The target was an Abi family protein from Bacteroidales, possibly a single domain of it. Its binding site was a mostly helical surface of leucines and aromatic rings, interspersed with charged side chains.

Target sequence: MKKTYTIDQQIARLKSNGMAFDDEEKAKEILLDVGYYRLGFYSFPYEIKFPCLEHRDHKLKPGTTFKNVYDLYEFDSRLRRLLLNALDRYRGQYPHKIYYKYIATVY

Starting binder, a 74-residue minibinder: MTEKEKIIKRVGDKFTKKLAKLNDEFIELLMSGKSTSESKEEVFNKVVKVVEAMDDFSNGKISEEEFYKIVDAL

Structure prediction before any mutation:
């Protein structure tokens, strides 16, 4: 079940999962911009139980930082934008179908 | 499936698999604790080159074999 948390509650929950923060005010800005649950998708590779999907407890490997999670989000966003920009060049062609499938799968 | 469709499927599968591997490479870089702006950009530049190779293949500029060679070197 998804619950609604204030920004401060979001930070506290991430800390309880083991996430370290260098700059909490910057992290709050990013959480407001990106969204708690969307950014949480990018914390999965840092979970102790990764790649297990069953009964996730969200506990993170030691040393995991909020910046690690944001950097992965940004990398994926750049990749998706690259493919989106390519879609129009290949409208009706084979690369369009492949780029579209990749974008849909990652989302 | 025609021979052309088989080639296209193989190239598409290779493309998708390589992008997944580059995503994993980026995660490993971040977890190393030694990433820099430069090393992060180097991984993304590989993504750009994979997309460029797919574009070149689709436009007839390179063959399937040339596509594999480029992707395998990245």
């Amino acid at each position: 079940m998804k619950k609604t948390y204030t920004i401060d509650q979001q930070i506290a929950r991430l800390k309880s999962n083991g996430m370290a923060f260098d700059d909490e005010e910057k992290a709050k800005e990013i959480l407001l911009d990106v969204g708690y649950y969307r950014l949480g998708f990018y914390s999965f590779p840092y979970e102790i139980k990764f790649p297990c999907l069953e009964h996730r407890d969200h506990k993170l490997k030691p040393g995991t930082t909020f910046k690690n999670v944001y950097d992965l989000y940004e990398f994926d966003s750049r990749l998706r934008r690259l493919l989106l920009n390519a879609l129009d060049r290949y409208r009706g062609q084979y690369p369009h179908k492949i780029y579209y499938k990749y974008i849909a799968t990652v989302y | 499936m025609t021979e052309k469709e088989k080639i296209i499927k193989r190239v598409g599968d290779k493309f998708t698999k390589k992008l997944a591997k580059l995503n994993d490479e980026f995660i490993e870089l971040l977890m190393s604790g030694k990433s820099t702006s430069e090393s992060k950009e180097e991984v993304f530049n590989k993504v750009v080159k994979v997309v460029e190779a797919m574009d070149d293949f689709s436009n007839g500029k390179i063959s399937e074999e040339e596509f594999y060679k480029i992707v395998d070197a990245l």

Every structure and outcome here was computed, and none came from an assay. Two binder helices formed the starting interface. The first ran from target Tyr94 past Tyr102 to Leu72, and the second returned along target Phe75, Leu79 and Leu82 to Tyr90. Each step made one or more swaps in the running best and was compared with it, and only improvements were carried forward.

Introducing I27W into the binder greatly decreased its predicted affinity. Binder Ile27, on the first helix, had rested against target Pro45 and Leu72. The tryptophan met target Phe41 instead, and the binder shifted, drawing its Phe26 and Leu30 away from target Asp71. The indole was probably too large for the original space.

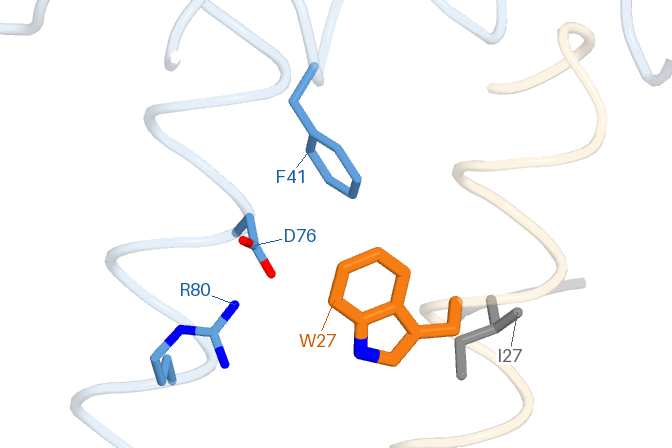
I27W near target Phe41, Asp76 and Arg80, with the old binder overlaid on the new pose, the old side chain gray, the new one orange and target residues blue. In every panel, a dashed line is a polar contact in that particular model; some don't hold up in repeat predictions, and the text doesn't count them.

As for L22N, M31W and F44W, the binder ended up binding far worse in the prediction, with no reliable placement. Binder Leu22 had grazed target Phe75, Met31 had met target Tyr46 and Lys61, and Phe44 had covered target Phe75, Arg78 and Leu79. The tryptophans may have crowded the interface, but no single swap could be blamed.

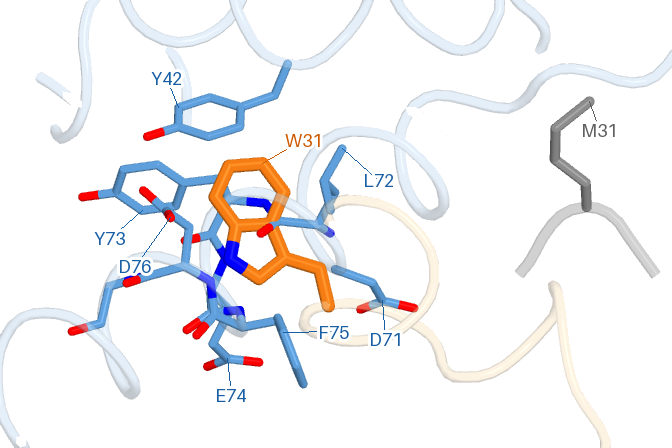
M31W overlaid on the earlier pose, with target residues including Tyr42, Asp71, Leu72 and Phe75.

Once the binder acquired F26Q, the modelled complex was far less stable and its arrangement uncertain. Binder Phe26, on the first helix, had lain against target Asp71, Leu72 and Phe75. A polar amide was probably a poor partner for this largely oily patch.

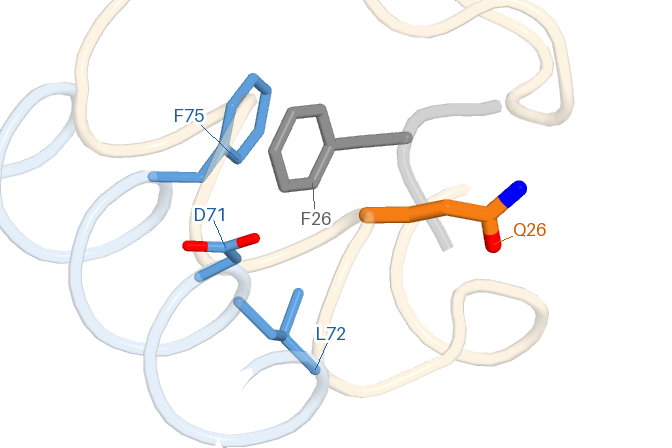
F26Q overlaid on the earlier pose, beside target Asp71, Leu72 and Phe75.

Introducing F26V sharply decreased predicted affinity. The binder moved, bringing its Val26 to target Leu79 and taking its Ile27 off target Pro45 and Leu72. Being hydrophobic was apparently not enough: valine is short, and its branching next to the backbone suits helices poorly.

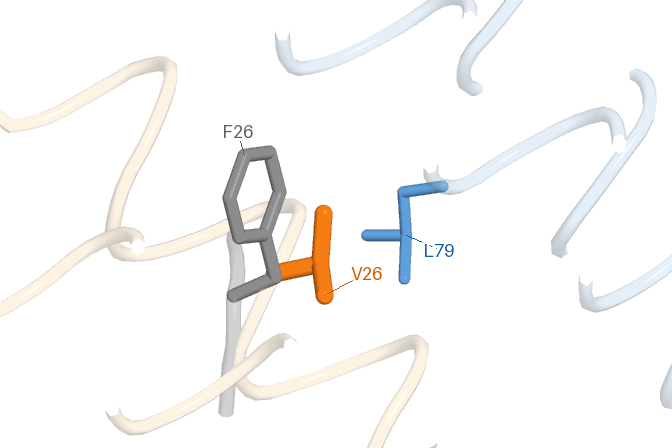
F26V near target Leu79, with the old binder overlaid on the new pose.

With L19A, the binder was predicted to bind far worse and could not be placed reliably. Binder Leu19, midway along the first helix, had leaned on target Tyr102. Alanine favors helices, so lost hydrophobic contact seemed a likelier cause than a damaged helix.

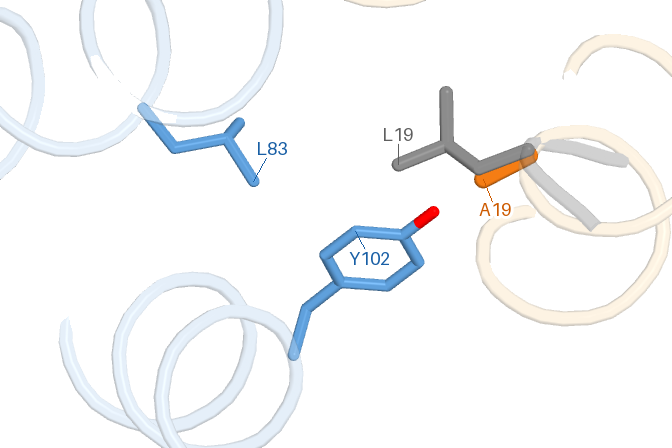
L19A overlaid on the earlier pose, near target Leu83 and Tyr102.

When the binder acquired L30Q, V48A and V51L, the computed complex was much less stable, with no dependable structure. Binder Leu30 had touched target Asp71 and Leu72, while on the second helix Val51 had met target Leu82 and Val48 had skimmed it. Added polarity at the first patch or altered shape at the second could have been responsible.

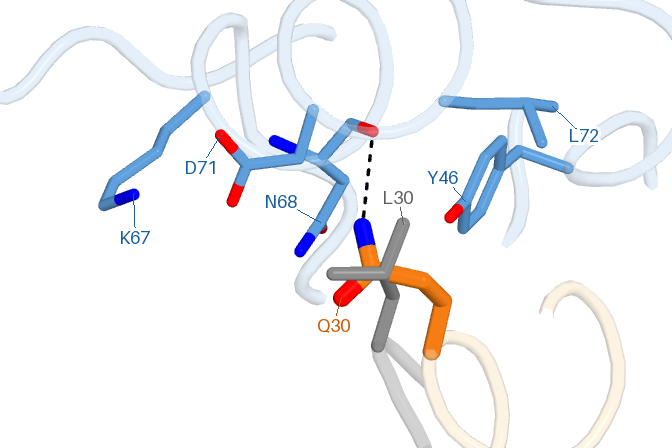
L30Q among target Tyr46, Lys67, Asn68, Asp71 and Leu72.

Introducing M31E, V47T and D55E left predicted affinity about unchanged. Binder Glu31 stayed against target Tyr46 and formed a salt bridge with Lys61, and binder Thr47, similar in shape to valine, still met target Leu79. Binder Glu55 kept the bridge to target Arg89 but lost hydrogen bonds to Tyr90 and Tyr99. Gains and losses may have cancelled, and the starting design remained the running best.

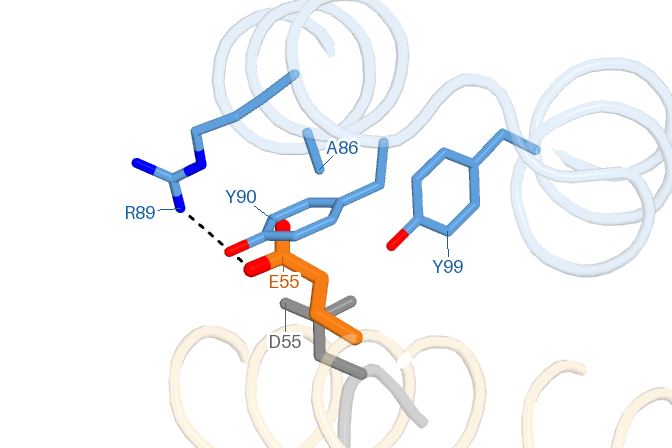
D55E with target Ala86, Arg89, Tyr90 and Tyr99.

As for L30F and E41R, the binder was expected to bind far worse, and its position became uncertain. Binder Glu41, on the second helix, had paired with target Arg78, so arginine there risked repulsion. A ring at binder position 30 might also have crowded target Asp71 and Leu72. This step did not separate the two effects.

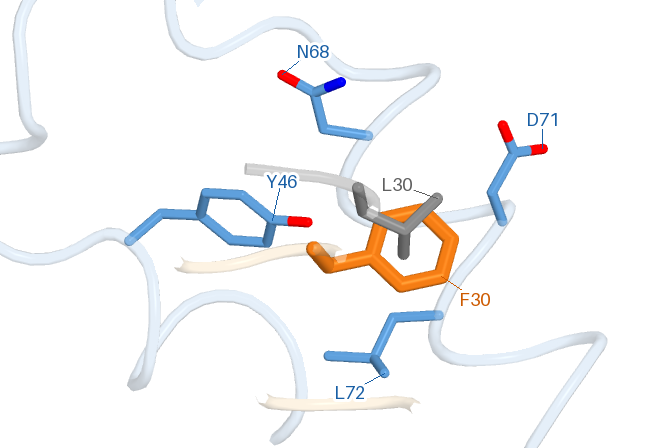
L30F with target Tyr46, Asn68, Asp71 and Leu72.

After the binder acquired I8D and V48L, the modelled complex was far less stable. Binder Ile8, early in the first helix, had held target Tyr94 through packing and a backbone hydrogen bond, whereas aspartate found no lasting partner. Binder Leu48 reached target Leu82, but the whole binder shifted. Either the new charge or the extra bulk may have displaced it.

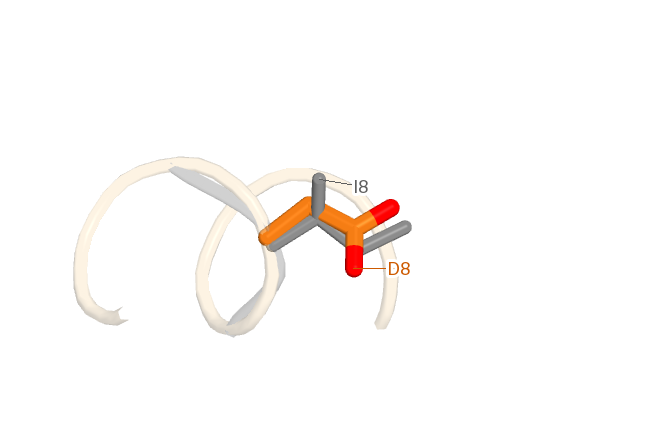
I8D, with the old binder overlaid on the new pose and no target residue near enough to draw.

Introducing I8N, N23R and S58L increased predicted affinity, and all three entered the running best. Binder Asn23, on the first helix, had scarcely reached target Leu72 and Phe75. Arginine lay against both and against target Tyr102, Val106 and Tyr107, hydrogen-bonding to those tyrosines and forming a salt bridge with Asp76. Its long stem and charged tip appeared to suit an oily patch containing an acid. Binder Leu58 met target Tyr90 and Tyr94, while binder Asn8 only brushed Tyr94. The arginine looked important, though it was not tested alone.

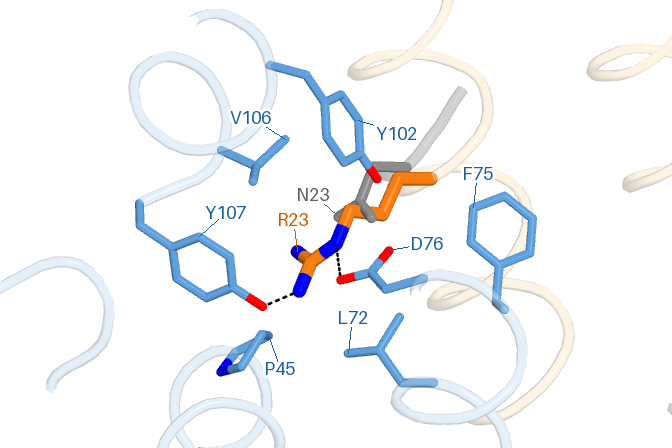
N23R among target Leu72, Phe75, Asp76, Tyr102, Val106 and Tyr107.

With D13E, K40P and E41S, the binder ended up far weaker in predicted binding. Binder positions 13, 40 and 41 lost their salt bridges to target Lys101, Asp71 and Arg78, respectively. Proline, which lacks a backbone amide hydrogen, may also have disturbed the second helix.

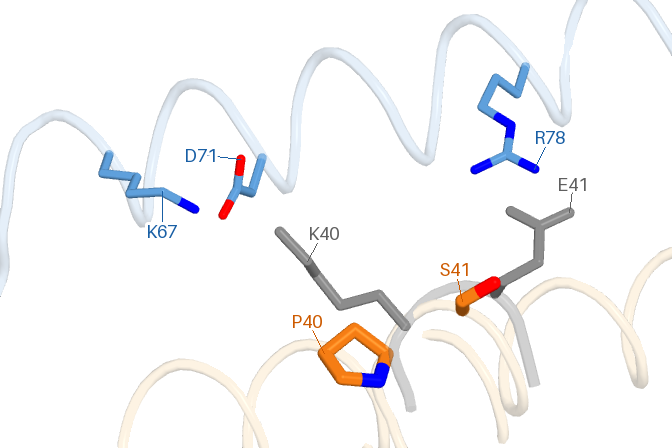
K40P and E41S with target Lys67, Asp71 and Arg78.

Once the binder acquired D13F and R23A, the computed complex was much less stable. Binder Ala23 merely grazed target Phe75, giving up the arginine's network around target Asp76 and Tyr102. This fitted an important role for binder Arg23, although D13F simultaneously removed the bridge to target Lys101.

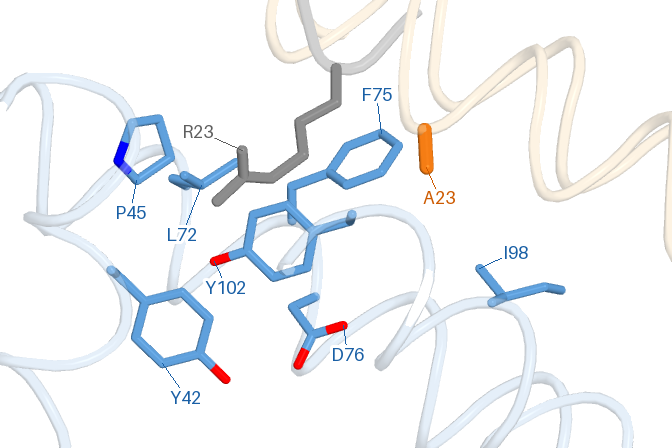
R23A with target residues including Leu72, Phe75, Asp76 and Tyr102.

Introducing G12E increased predicted affinity, and the swap was carried forward. In the running best, binder Gly12 had made no consistent contact. Glutamate reached from the first helix to lie against target Tyr94 and Ile98, hydrogen-bond to that tyrosine and pair with target Lys97. The gain belonged to this swap alone, plausibly through these contacts and a steadier helix.

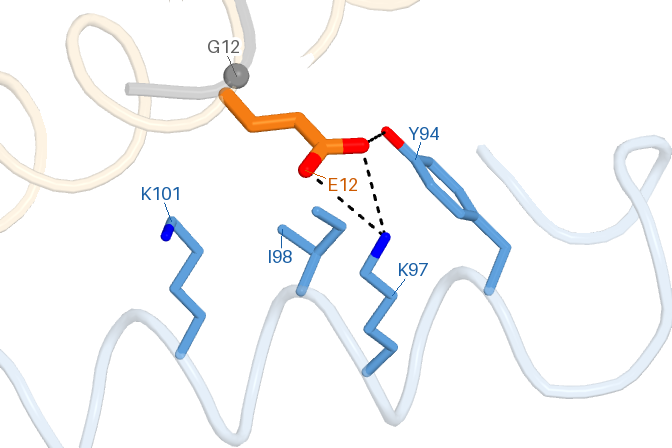
G12E with target Tyr94, Lys97, Ile98 and Lys101.

As for V43L, the binder was predicted to bind about as well as before, so valine stayed. Both side chains at this second-helix position only skimmed target Phe75, suggesting that the extra carbon buried little new surface.

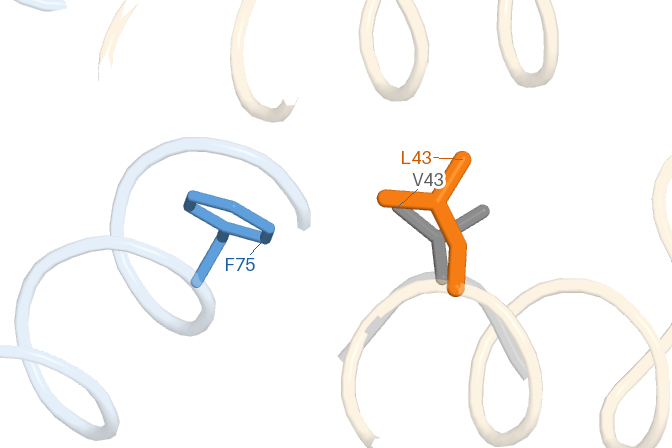
V43L beside target Phe75.

When the binder acquired F26L and N59S, the modelled complex was more stable, and this became the running best. Binder Leu26 still covered target Leu72 and Phe75 but no longer pressed on Asp71. Unlike glutamine or valine, leucine seemed to offer both oiliness and sufficient reach. At the end of the second helix, binder Ser59 made a backbone hydrogen bond with target Tyr90, which the asparagine had by then only brushed. Either swap could have supplied the gain.

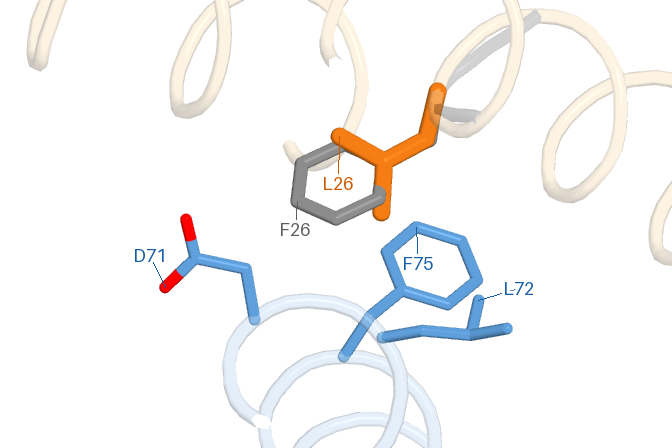
F26L with target Asp71, Leu72 and Phe75.

Introducing L19Q greatly decreased predicted affinity and left no trustworthy arrangement. Binder Leu19 had been contacting both target Leu79 and Tyr102. Glutamine has comparable size but is polar, so, together with the alanine result, this suggested that the position needed hydrophobic bulk.

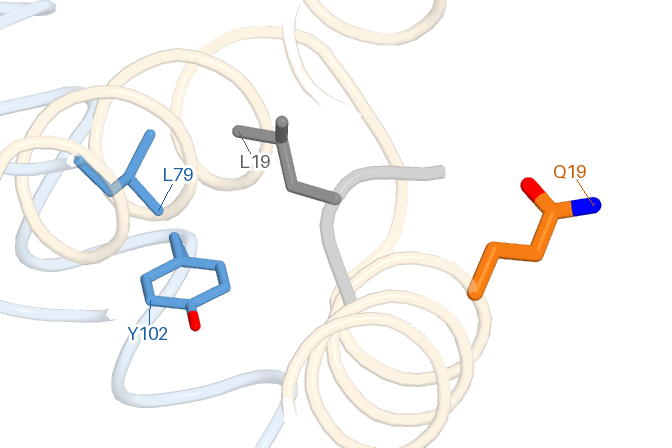
L19Q overlaid on the earlier pose, near target Leu79 and Tyr102.

With E12Q, the binder ended up binding worse in the prediction. Binder Gln12 kept the hydrogen bond to target Tyr94 and still touched Ile98 and Lys101, but lost the bridge to target Lys97 and the packing against Tyr94. Because the two side chains are nearly identical in shape, the charge probably mattered.

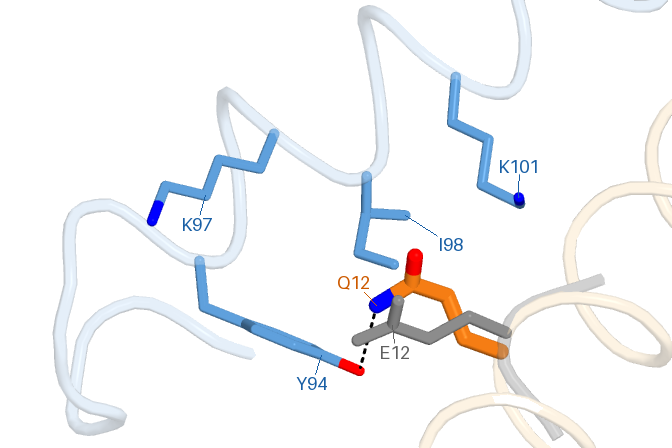
E12Q with target Tyr94, Lys97, Ile98 and Lys101.

The best design overall carried I8N, G12E, N23R, F26L, S58L and N59S. It was predicted to bind far better than the start, with a confidently modelled interface.

Final sequence: MTEKEKINKRVEDKFTKKLAKLRDELIELLMSGKSTSESKEEVFNKVVKVVEAMDDFLSGKISEEEFYKIVDAL

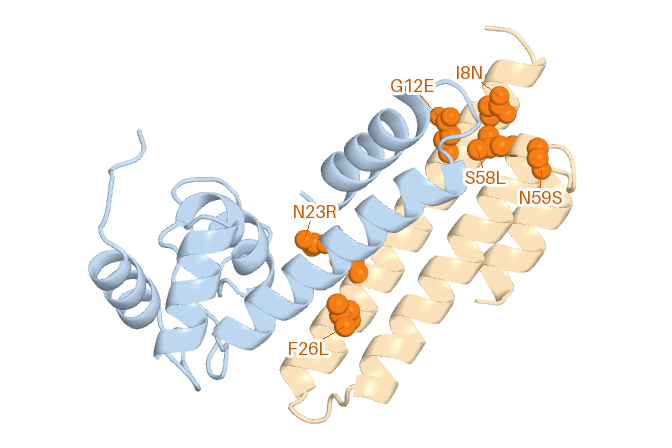
The whole final complex, with the target pale blue, the binder pale orange and side chains that differ from the start as orange spheres.

The predictions favored a hydrophobic binder face with well-placed charges. On the first helix, that meant leucine at 19 against target Leu79 and Tyr102, leucine or phenylalanine at 26 against target Leu72 and Phe75, and isoleucine at 27 against target Pro45. On the second, binder Phe44, Val51 and Leu58 continued the packing from target Phe75 to Tyr94, though none was tested alone. The clearest charge preference was for glutamate at binder position 12, facing target Lys97. Combined swaps also supported binder Arg23 opposite target Asp76, and binder Asp13, Lys40 and Glu41 opposite target Lys101, Asp71 and Arg78.

The predictions disfavored small or polar side chains at binder positions 19 and 26, and tryptophan at 27. Less certainly, since these came in combinations, they argued against larger rings at 30, 31 and 44, aspartate at 8, proline at 40 and a reversed charge at 41.